Nanobody variants against a Streptomyces prevent-host-death protein

A tryptophan set in a β-strand, between an arginine and a glycine, is the most distinctive residue of the site considered here on the prevent-host-death protein of Streptomyces. The binder is a nanobody (VHH), and each step edits the running best and is compared with it. All structures and binding effects described are computed predictions, not experimental measurements.

Target sequence: MSLRAAALRTALEHALDEPVHALAIPNGIRIQVPAPDNTDTGRWRAALAALRTADRWGSNDTTDAPEIWAVVQDEVNS

Starting nanobody sequence: AVQLQASGGGFVQPGGSLRLSCAASGFDLWLNSMGWFRQAPGKEREFVSYISLYGGDTYYADSVKGRFTISRDNSKNTVYLQMNSLRAEDTATYYCAKSSFAGRYRREEDYDYWGQGTQVTVSS

Co-folded model of the target and the binder:
């Protein structure tokens, strides 16, 4: 796991106060965690600050168990 | 079912204002990035504005920067595009779109669902 990916995982764990799973993918790491409650603006602000450092990020838009995700690629400038 | 319903288009004189709405159903707007695009007859659909999931960041095409403002209201599950200082070149069908991705917003392929358009006509 790259330093960037490890830093992102740590930042999300702190922002969400939850363990964060990282999965290896062919060219990097995918991180996925349950989304904070809509009304928890503090957690959302912290999570967004972390998420925007990823190469791609977003959500799984399910009505029952929404998640946020991020992808950190192995080489950003190669 | 996912639905995006754009409304608020109409006829307006140059220099005028309109507010477009994009009402979302079947998904939570705050969990999605949202974009506005427009397409004039015979032209490619072009990026207008973007707001990230939860409303963290906003971006605008250079041609509309300073004149248009994107916003959202989570309680109404609706995104807005306030269009001021309208010009003839703003005449187009305006589309709203959603994406569960963020960080990429300028291309049609960055979005996974598109609403019906609303017509904006700016004529002298």
């Amino acid at each position: 796991m790259s330093l960037r990916a490890a830093a992102l995982r740590t930042a999300l764990e702190h922002a969400l106060d939850e363990p964060v799973h990282a999965l290896a993918i062919p060219n990097g790491i995918r991180i996925q965690v349950p989304a904070p409650d809509n009304t928890d603006t503090g957690r959302w602000r912290a999570a967004l600050a972390a998420l925007r450092t990823a190469d791609r990020w977003g959500s799984n838009d399910t009505t029952d168990a929404p998640e946020i995700w991020a992808v950190v690629q192995d080489e950003v400038n190669s | 079912a996912v639905q995006l319903q754009a409304s608020g288009g109409g006829f307006v004189q140059p220099g005028g204002s309109l507010r477009l709405s994009c009402a979302a159903s079947g998904f939570d707007l705050w969990l999605n990035s949202m974009g506005w695009f427009r397409q004039a007859p015979g032209k490619e659909r072009e990026f207008v504005s973007y707001i990230s999931l939860y409303g963290g960041d906003t971006y605008y095409a250079d041609s509309v920067k300073g004149r248009f403002t994107i916003s959202r209201d989570n309680s109404k599950n609706t995104v807005y595009l306030q269009m001021n200082s309208l010009r003839a070149e703003d005449t187009a069908t305006y589309y709203c779109a959603k994406s569960s991705f963020a960080g990429r917003y300028r291309r049609e392929e960055d979005y996974d669902y598109w609403g019906q358009g609303t017509q904006v006509t700016v004529s002298s």

Step 1 makes S100D and A102S in the binder's CDR3, and the variant scores about level with the start. The edits add a carboxylate and a hydroxyl, but neither design has a reliable modelled position on the target, so no contacts can be assigned. The start remains the running best.

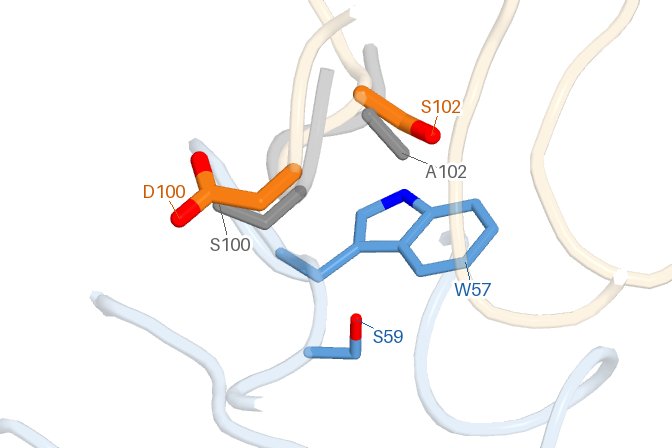
S100D and A102S with target Trp57 and Ser59, showing old side chains in gray, new ones in orange and target residues in blue. In every panel, a dashed line is a polar contact in that particular model; some don't hold up in repeat predictions, and the text doesn't count them.

Step 2 pairs Y54H in CDR2 with F101Y in CDR3 and leaves the ranking essentially unchanged. Both positions stay aromatic, and the binding mode stays uncertain. Neither edit is kept.

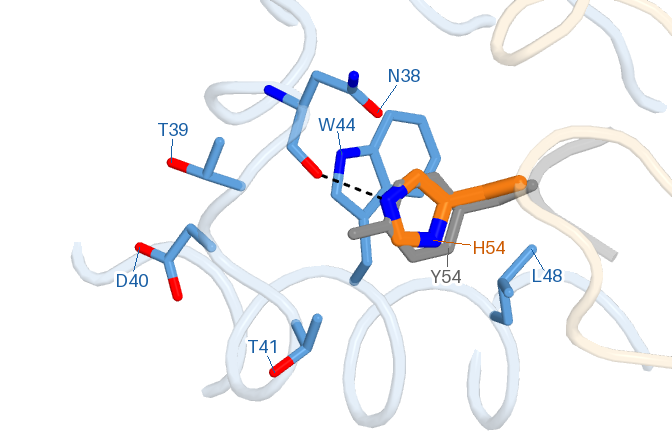
Y54H with target Asn38, Thr41, Trp44 and Leu48.

In step 3, G56Q in CDR2 and F101Q together rank lower than the start. Polar amides replace a flexible glycine and a hydrophobic ring, but without a dependable complex the loss cannot be traced to either.

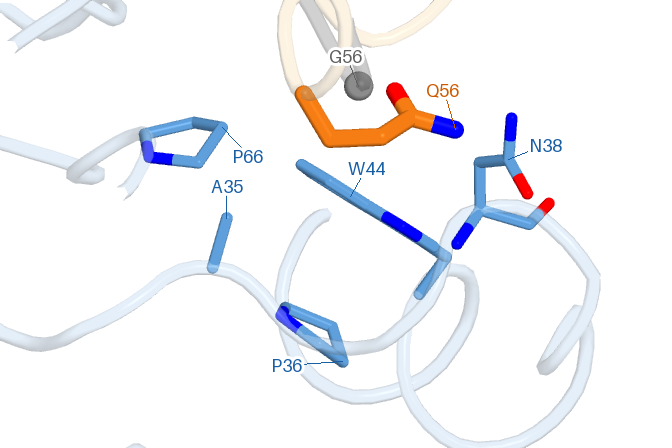
G56Q with target Ala35, Pro36, Asn38, Trp44 and Pro66, the old binder overlaid on the new pose.

Step 4, L53Q in CDR2, is predicted to weaken binding. Glutamine is close to leucine in size but polar, which suggests that hydrophobic character is useful here, although no trustworthy contacts are available to confirm it.

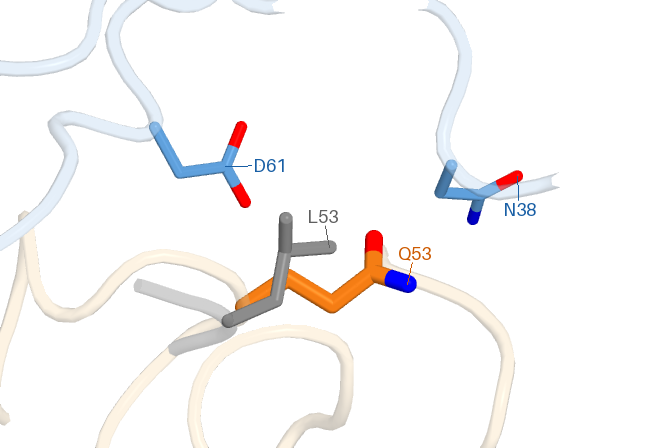
L53Q with target Asn38 and Asp61, the old binder overlaid on the new pose.

Step 5 introduces D57Y in CDR2 and scores below the start. A small acidic side chain on the binder becomes a large aromatic one. The nanobody's placement is still unresolved, leaving the result unexplained.

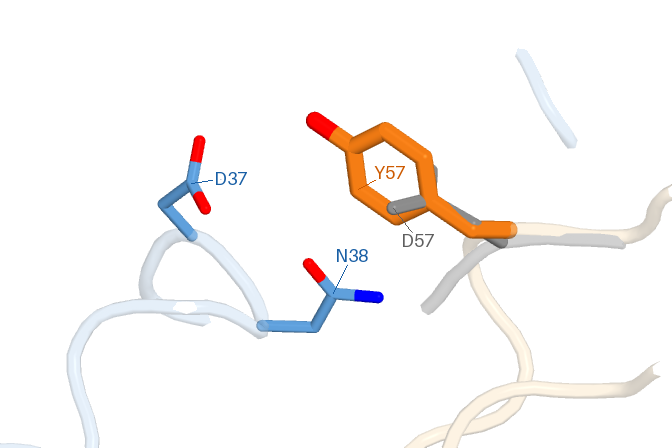
D57Y with target Asp37 and Asn38, the old binder overlaid on the new pose.

With F101R and G103A, step 6 ranks lower. CDR3 gains a positive charge and gives up some backbone freedom, and the uncertain model cannot show which matters. The start is still the running best.

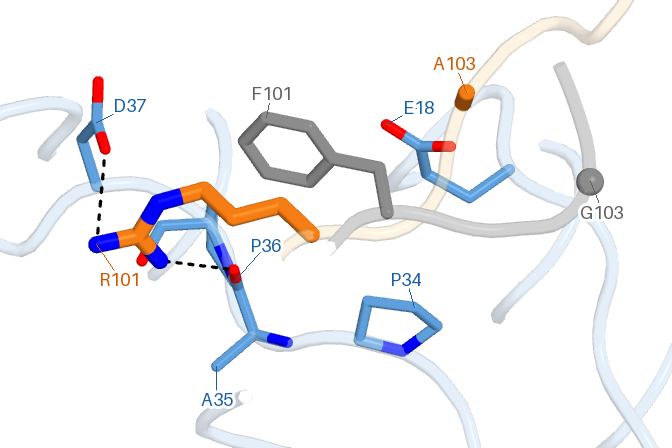
F101R and G103A with target Glu18 and Pro34 to Asp37, the old binder overlaid on the new pose.

Step 7 makes D28T in CDR1 and scores far above the start. The nanobody now adopts a well-defined position, with its Thr28 just grazing target Asp61. So slight a contact is unlikely to account for so large a gain. More plausibly, the original aspartate is repelled by Asp61, and a small neutral side chain lets CDR1 settle beside that loop. D28T is carried forward.

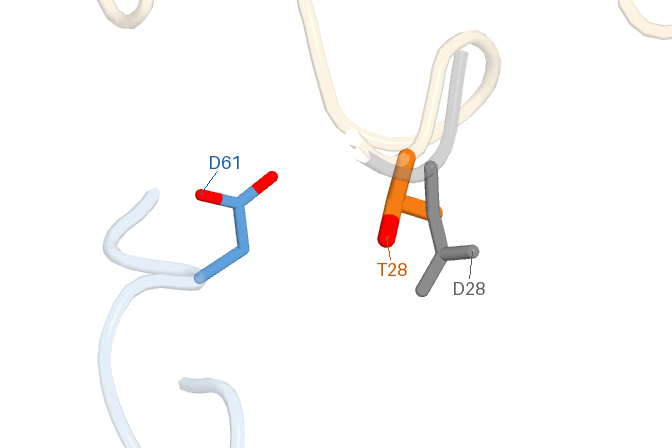
D28T with target Asp61.

Step 8 combines L53F and Y54N and ranks below the running best. Binder Leu53 rests against target Trp44, Trp57 and Gly58, and phenylalanine extends this to Leu48 and Ser59. Binder Asn54 keeps the hydrogen bond that Tyr54 makes to the target's Asn38 backbone and still meets Trp44, but no longer packs against Asn38 or Leu48. Elsewhere, target Asp61 trades a hydrogen bond with binder Asn32 for one with Thr28. Lost nonpolar surface at position 54 or excess bulk at 53 could be responsible, and both edits are dropped.

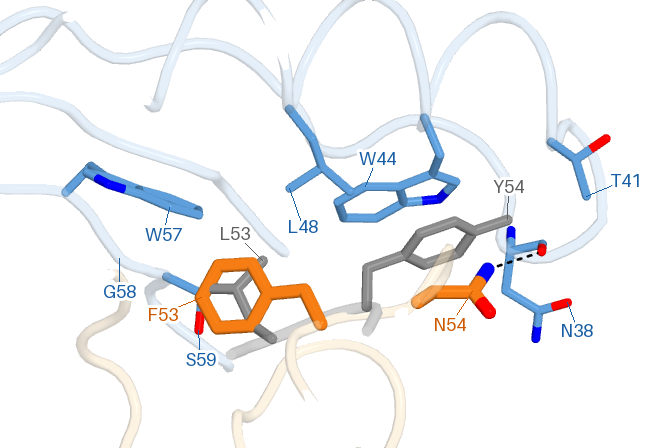
L53F and Y54N with target Asn38, Trp44, Leu48, Trp57, Gly58 and Ser59.

Step 9, S52I with F101G, is predicted to strengthen binding. In CDR2, Ile52 packs against target Trp57, which serine hardly reaches. Binder Gly101 gives up the phenylalanine's packing on target Trp69 and only skims the surface. Nearby, binder Leu53 reaches target Leu48, Tyr54 reaches target Thr41, and Tyr105 hydrogen-bonds to the backbone of target Trp57, while Ala102 loses its packing on that residue. Better cover of the tryptophan or a more pliable CDR3 may explain the gain. Both edits enter the running best.

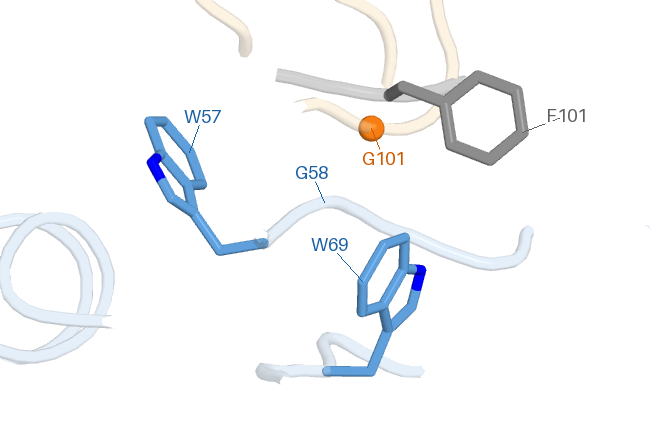
F101G with target Trp57, Gly58 and Trp69.

In step 10, G55E and G101E score far below the running best. Beforehand, binder Gly55 lightly touches target Leu48, and Gly101 lies by target Trp57, Gly58 and Trp69. With long, charged side chains at both positions, the complex is no longer reliably modelled. This step alone cannot apportion the loss.

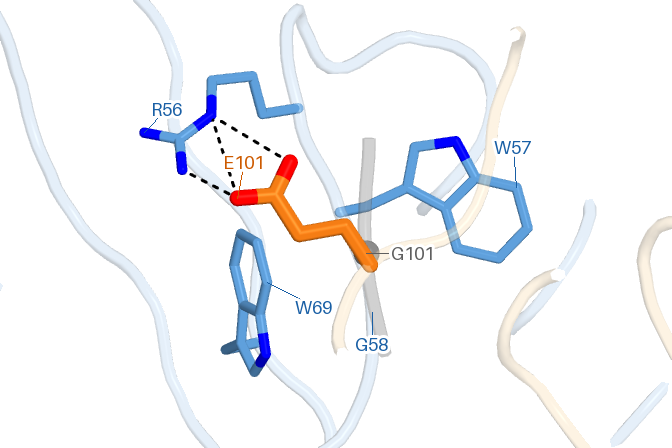
G101E with target Arg56, Trp57, Gly58 and Trp69.

Step 11 makes A102Y and Y105R in CDR3, and the design ranks far lower. Both original residues hydrogen-bond to the backbone of target Trp57, Ala102 through its own main chain, and Tyr105 also lies against the tryptophan. The variant has no settled placement. A bulky ring at position 102 may obstruct backbone pairing, or arginine may be a poor substitute for the aromatic face at 105.

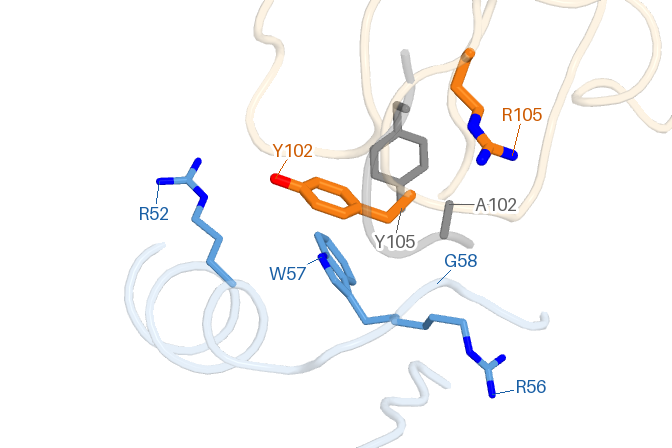
A102Y and Y105R with target Arg52, Arg56, Trp57 and Gly58.

Step 12 makes G55E alone, which is predicted to weaken binding greatly. The glycine's faint contact with target Leu48 again gives way to an unresolved complex, so this edit is sufficient for a loss like that of step 10. There may be no room for a charged side chain beside the hydrophobic leucine, or CDR2 may need a backbone conformation that favors glycine.

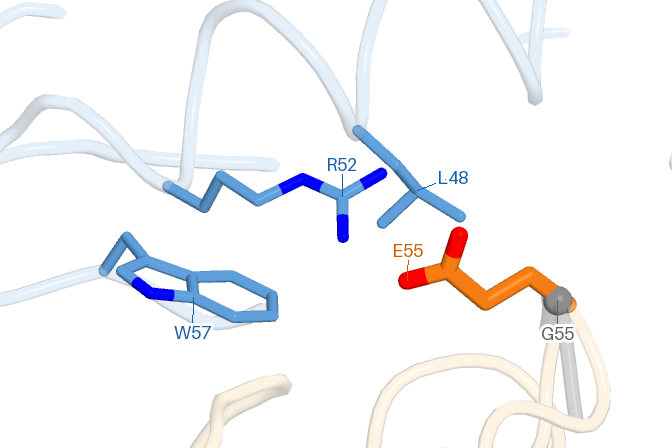
G55E with target Leu48, Arg52 and Trp57, the variant overlaid on the earlier design's pose.

W30S in CDR1 and S100V, the edits of step 13, score far below the running best. Binder Trp30 lies against target Asn38 and Trp44, whereas serine offers only a hydrogen bond to Asn38. Binder Val100 retains the main-chain hydrogen bond to target Ser59. The contacts that binder Leu53, Tyr54 and Tyr105 gain in step 9 disappear, though Ala102 regains its packing on target Trp57. Losing the broad indole surface is a plausible cause, but an effect of the valine is not excluded.

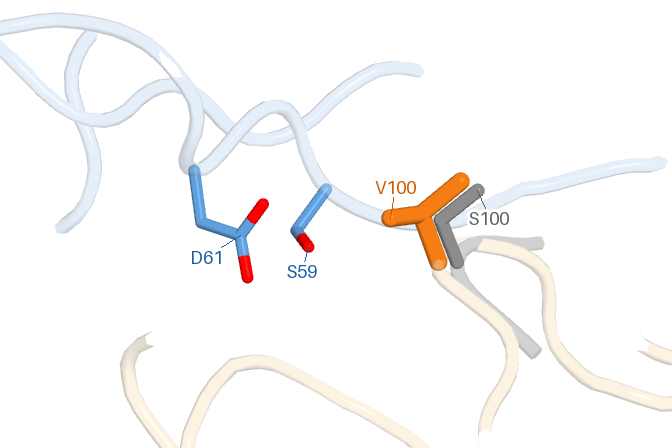
S100V with target Ser59 and Asp61.

Step 14 places F27L and L31V in CDR1 and ranks far lower. Binder Phe27 only brushes target Asp61, but Leu31 nestles among target Trp44, Ser59, Asp61 and Pro66, with its backbone hydrogen-bonded to Ser59. The variant cannot be positioned with confidence. The shorter, β-branched valine may underfill this space, and Phe27 may also help shape the loop.

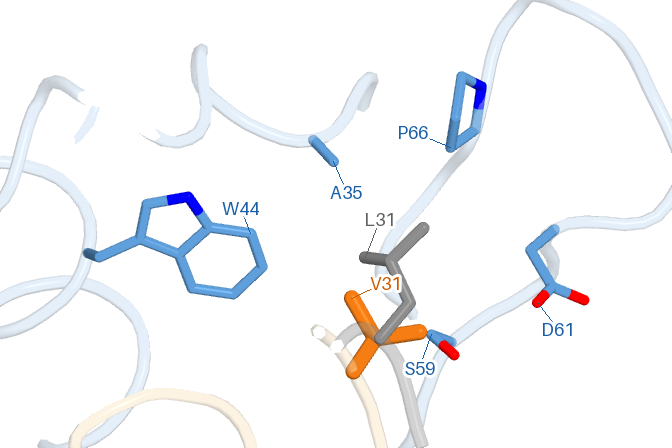
L31V with target Trp44, Ser59, Asp61 and Pro66, the variant overlaid on the earlier design's pose.

For step 15, W30F with S100D, the prediction is much weaker binding. No dependable complex remains in which to find the packing of binder Trp30 or the backbone bond of Ser100. Phenylalanine may be too small to span target Asn38 and Trp44, or a carboxylate may be unfavorable where CDR3 pairs with target Ser59.

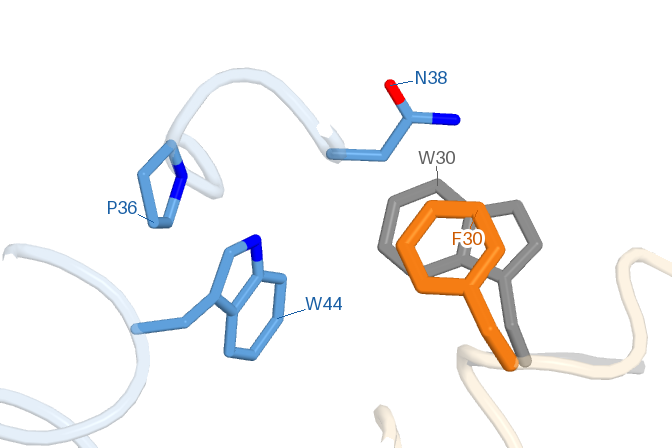
W30F with target Pro36, Asn38 and Trp44.

Step 16 joins T28I to Y54I and scores far below the running best. In that design, binder Thr28 touches target Asp61 and hydrogen-bonds to it through the threonine's backbone, while Tyr54 bonds to the target's Asn38 backbone and covers Asn38, Thr41, Trp44 and Leu48. The variant's binding mode is uncertain. A larger, nonpolar side chain may sit poorly by Asp61, or isoleucine may fit badly at position 54.

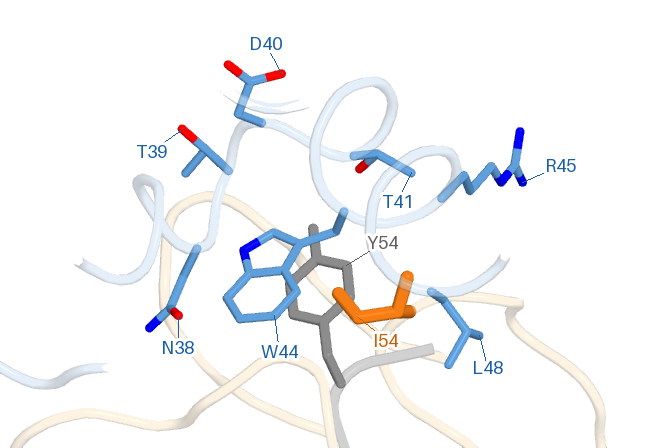
Y54I with target Asn38, Thr41, Trp44, Arg45 and Leu48.

In step 17, W30R and S100D rank far lower. Charged residues replace both the indole lying on target Asn38 and Trp44 and the serine paired with target Ser59, and the placement becomes unreliable. Because S100D is shared with step 15, it could underlie both losses, as could the removal of Trp30. The design from step 9 remains the running best.

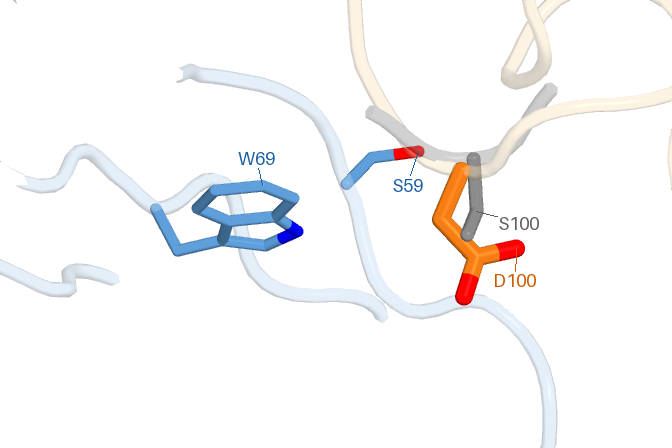
S100D with target Ser59 and Trp69.

Step 18 makes Y54V and G101E and scores above the running best. Binder Val54 keeps hydrophobic contact with target Trp44 and Leu48 while giving up Asn38, including the hydrogen bond, and Thr41. Where glycine scarcely meets the target, Glu101 packs against target Arg56 and Trp69 and forms a salt bridge with Arg56. Binder Ala102 packs on target Trp57 again, and binder Arg104 comes near the like charge of Arg56. Packing is lost between binder Leu31, Ile52 and Leu53 and target Asp61, Trp57 and Trp44, respectively. The salt bridge may outweigh these costs, although neither edit is tested alone. The result also fits G55E being the main liability in step 10. Both edits are kept.

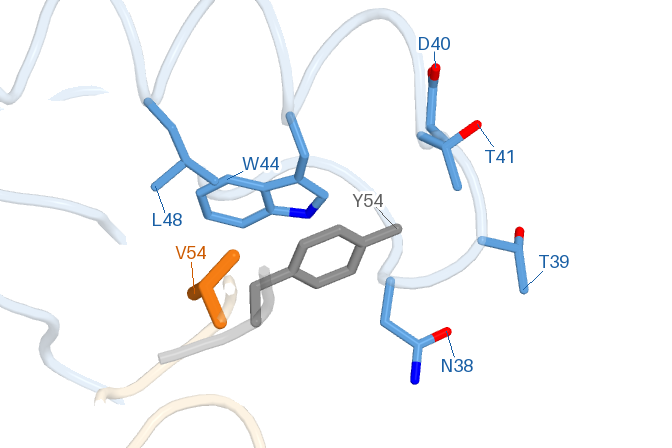
Y54V with target Asn38, Thr41, Trp44 and Leu48.

The design from step 18 is the best overall. It differs from the start by D28T, S52I, Y54V and F101E, ranks far higher, and has a confidently predicted interface.

Final nanobody sequence: AVQLQASGGGFVQPGGSLRLSCAASGFTLWLNSMGWFRQAPGKEREFVSYIILVGGDTYYADSVKGRFTISRDNSKNTVYLQMNSLRAEDTATYYCAKSSEAGRYRREEDYDYWGQGTQVTVSS

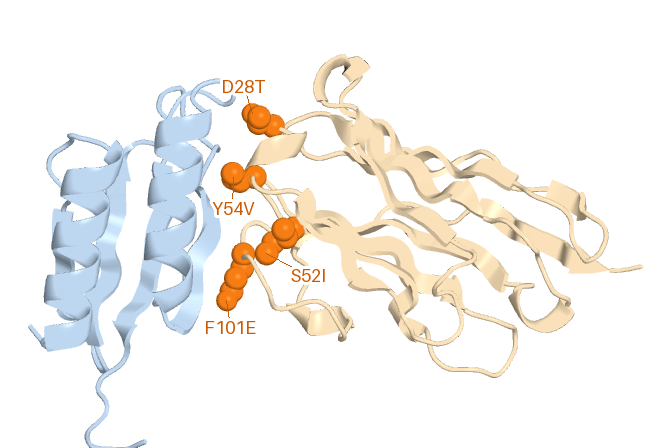
The final complex, with the target in pale blue, the binder in pale orange and side chains that differ from the start as orange spheres.

The predictions favor a binder that pairs with the target strand from Arg56 to Ser59 and covers the neighboring hydrophobic helix face. Binder Ser100 and Ala102 make the main-chain bonds to target Ser59 and Trp57, and both stay small in the best design. Glutamate at position 101 complements target Arg56 while lying against Trp69. In CDR2, the favored side chains are nonpolar, with Leu53 over target Trp57 and Gly58 and Val54 over Trp44 and Leu48. In CDR1, Trp30 supplies a large aromatic surface for target Asn38 and Trp44, Leu31 fits against target Ser59 and Pro66, and the neutral, polar Thr28 and Asn32 meet target Asp61.

The features most clearly disfavored, each isolated by a single edit, are aspartate at binder position 28 and glutamate in place of Gly55, followed by glutamine at 53 and tyrosine at 57, both tested only in the starting design. Paired edits suggest, less firmly, that predicted binding also suffers when binder Trp30 is replaced, Leu31 is shortened, or Ser100, Ala102 and Tyr105 are exchanged for bulkier or charged residues.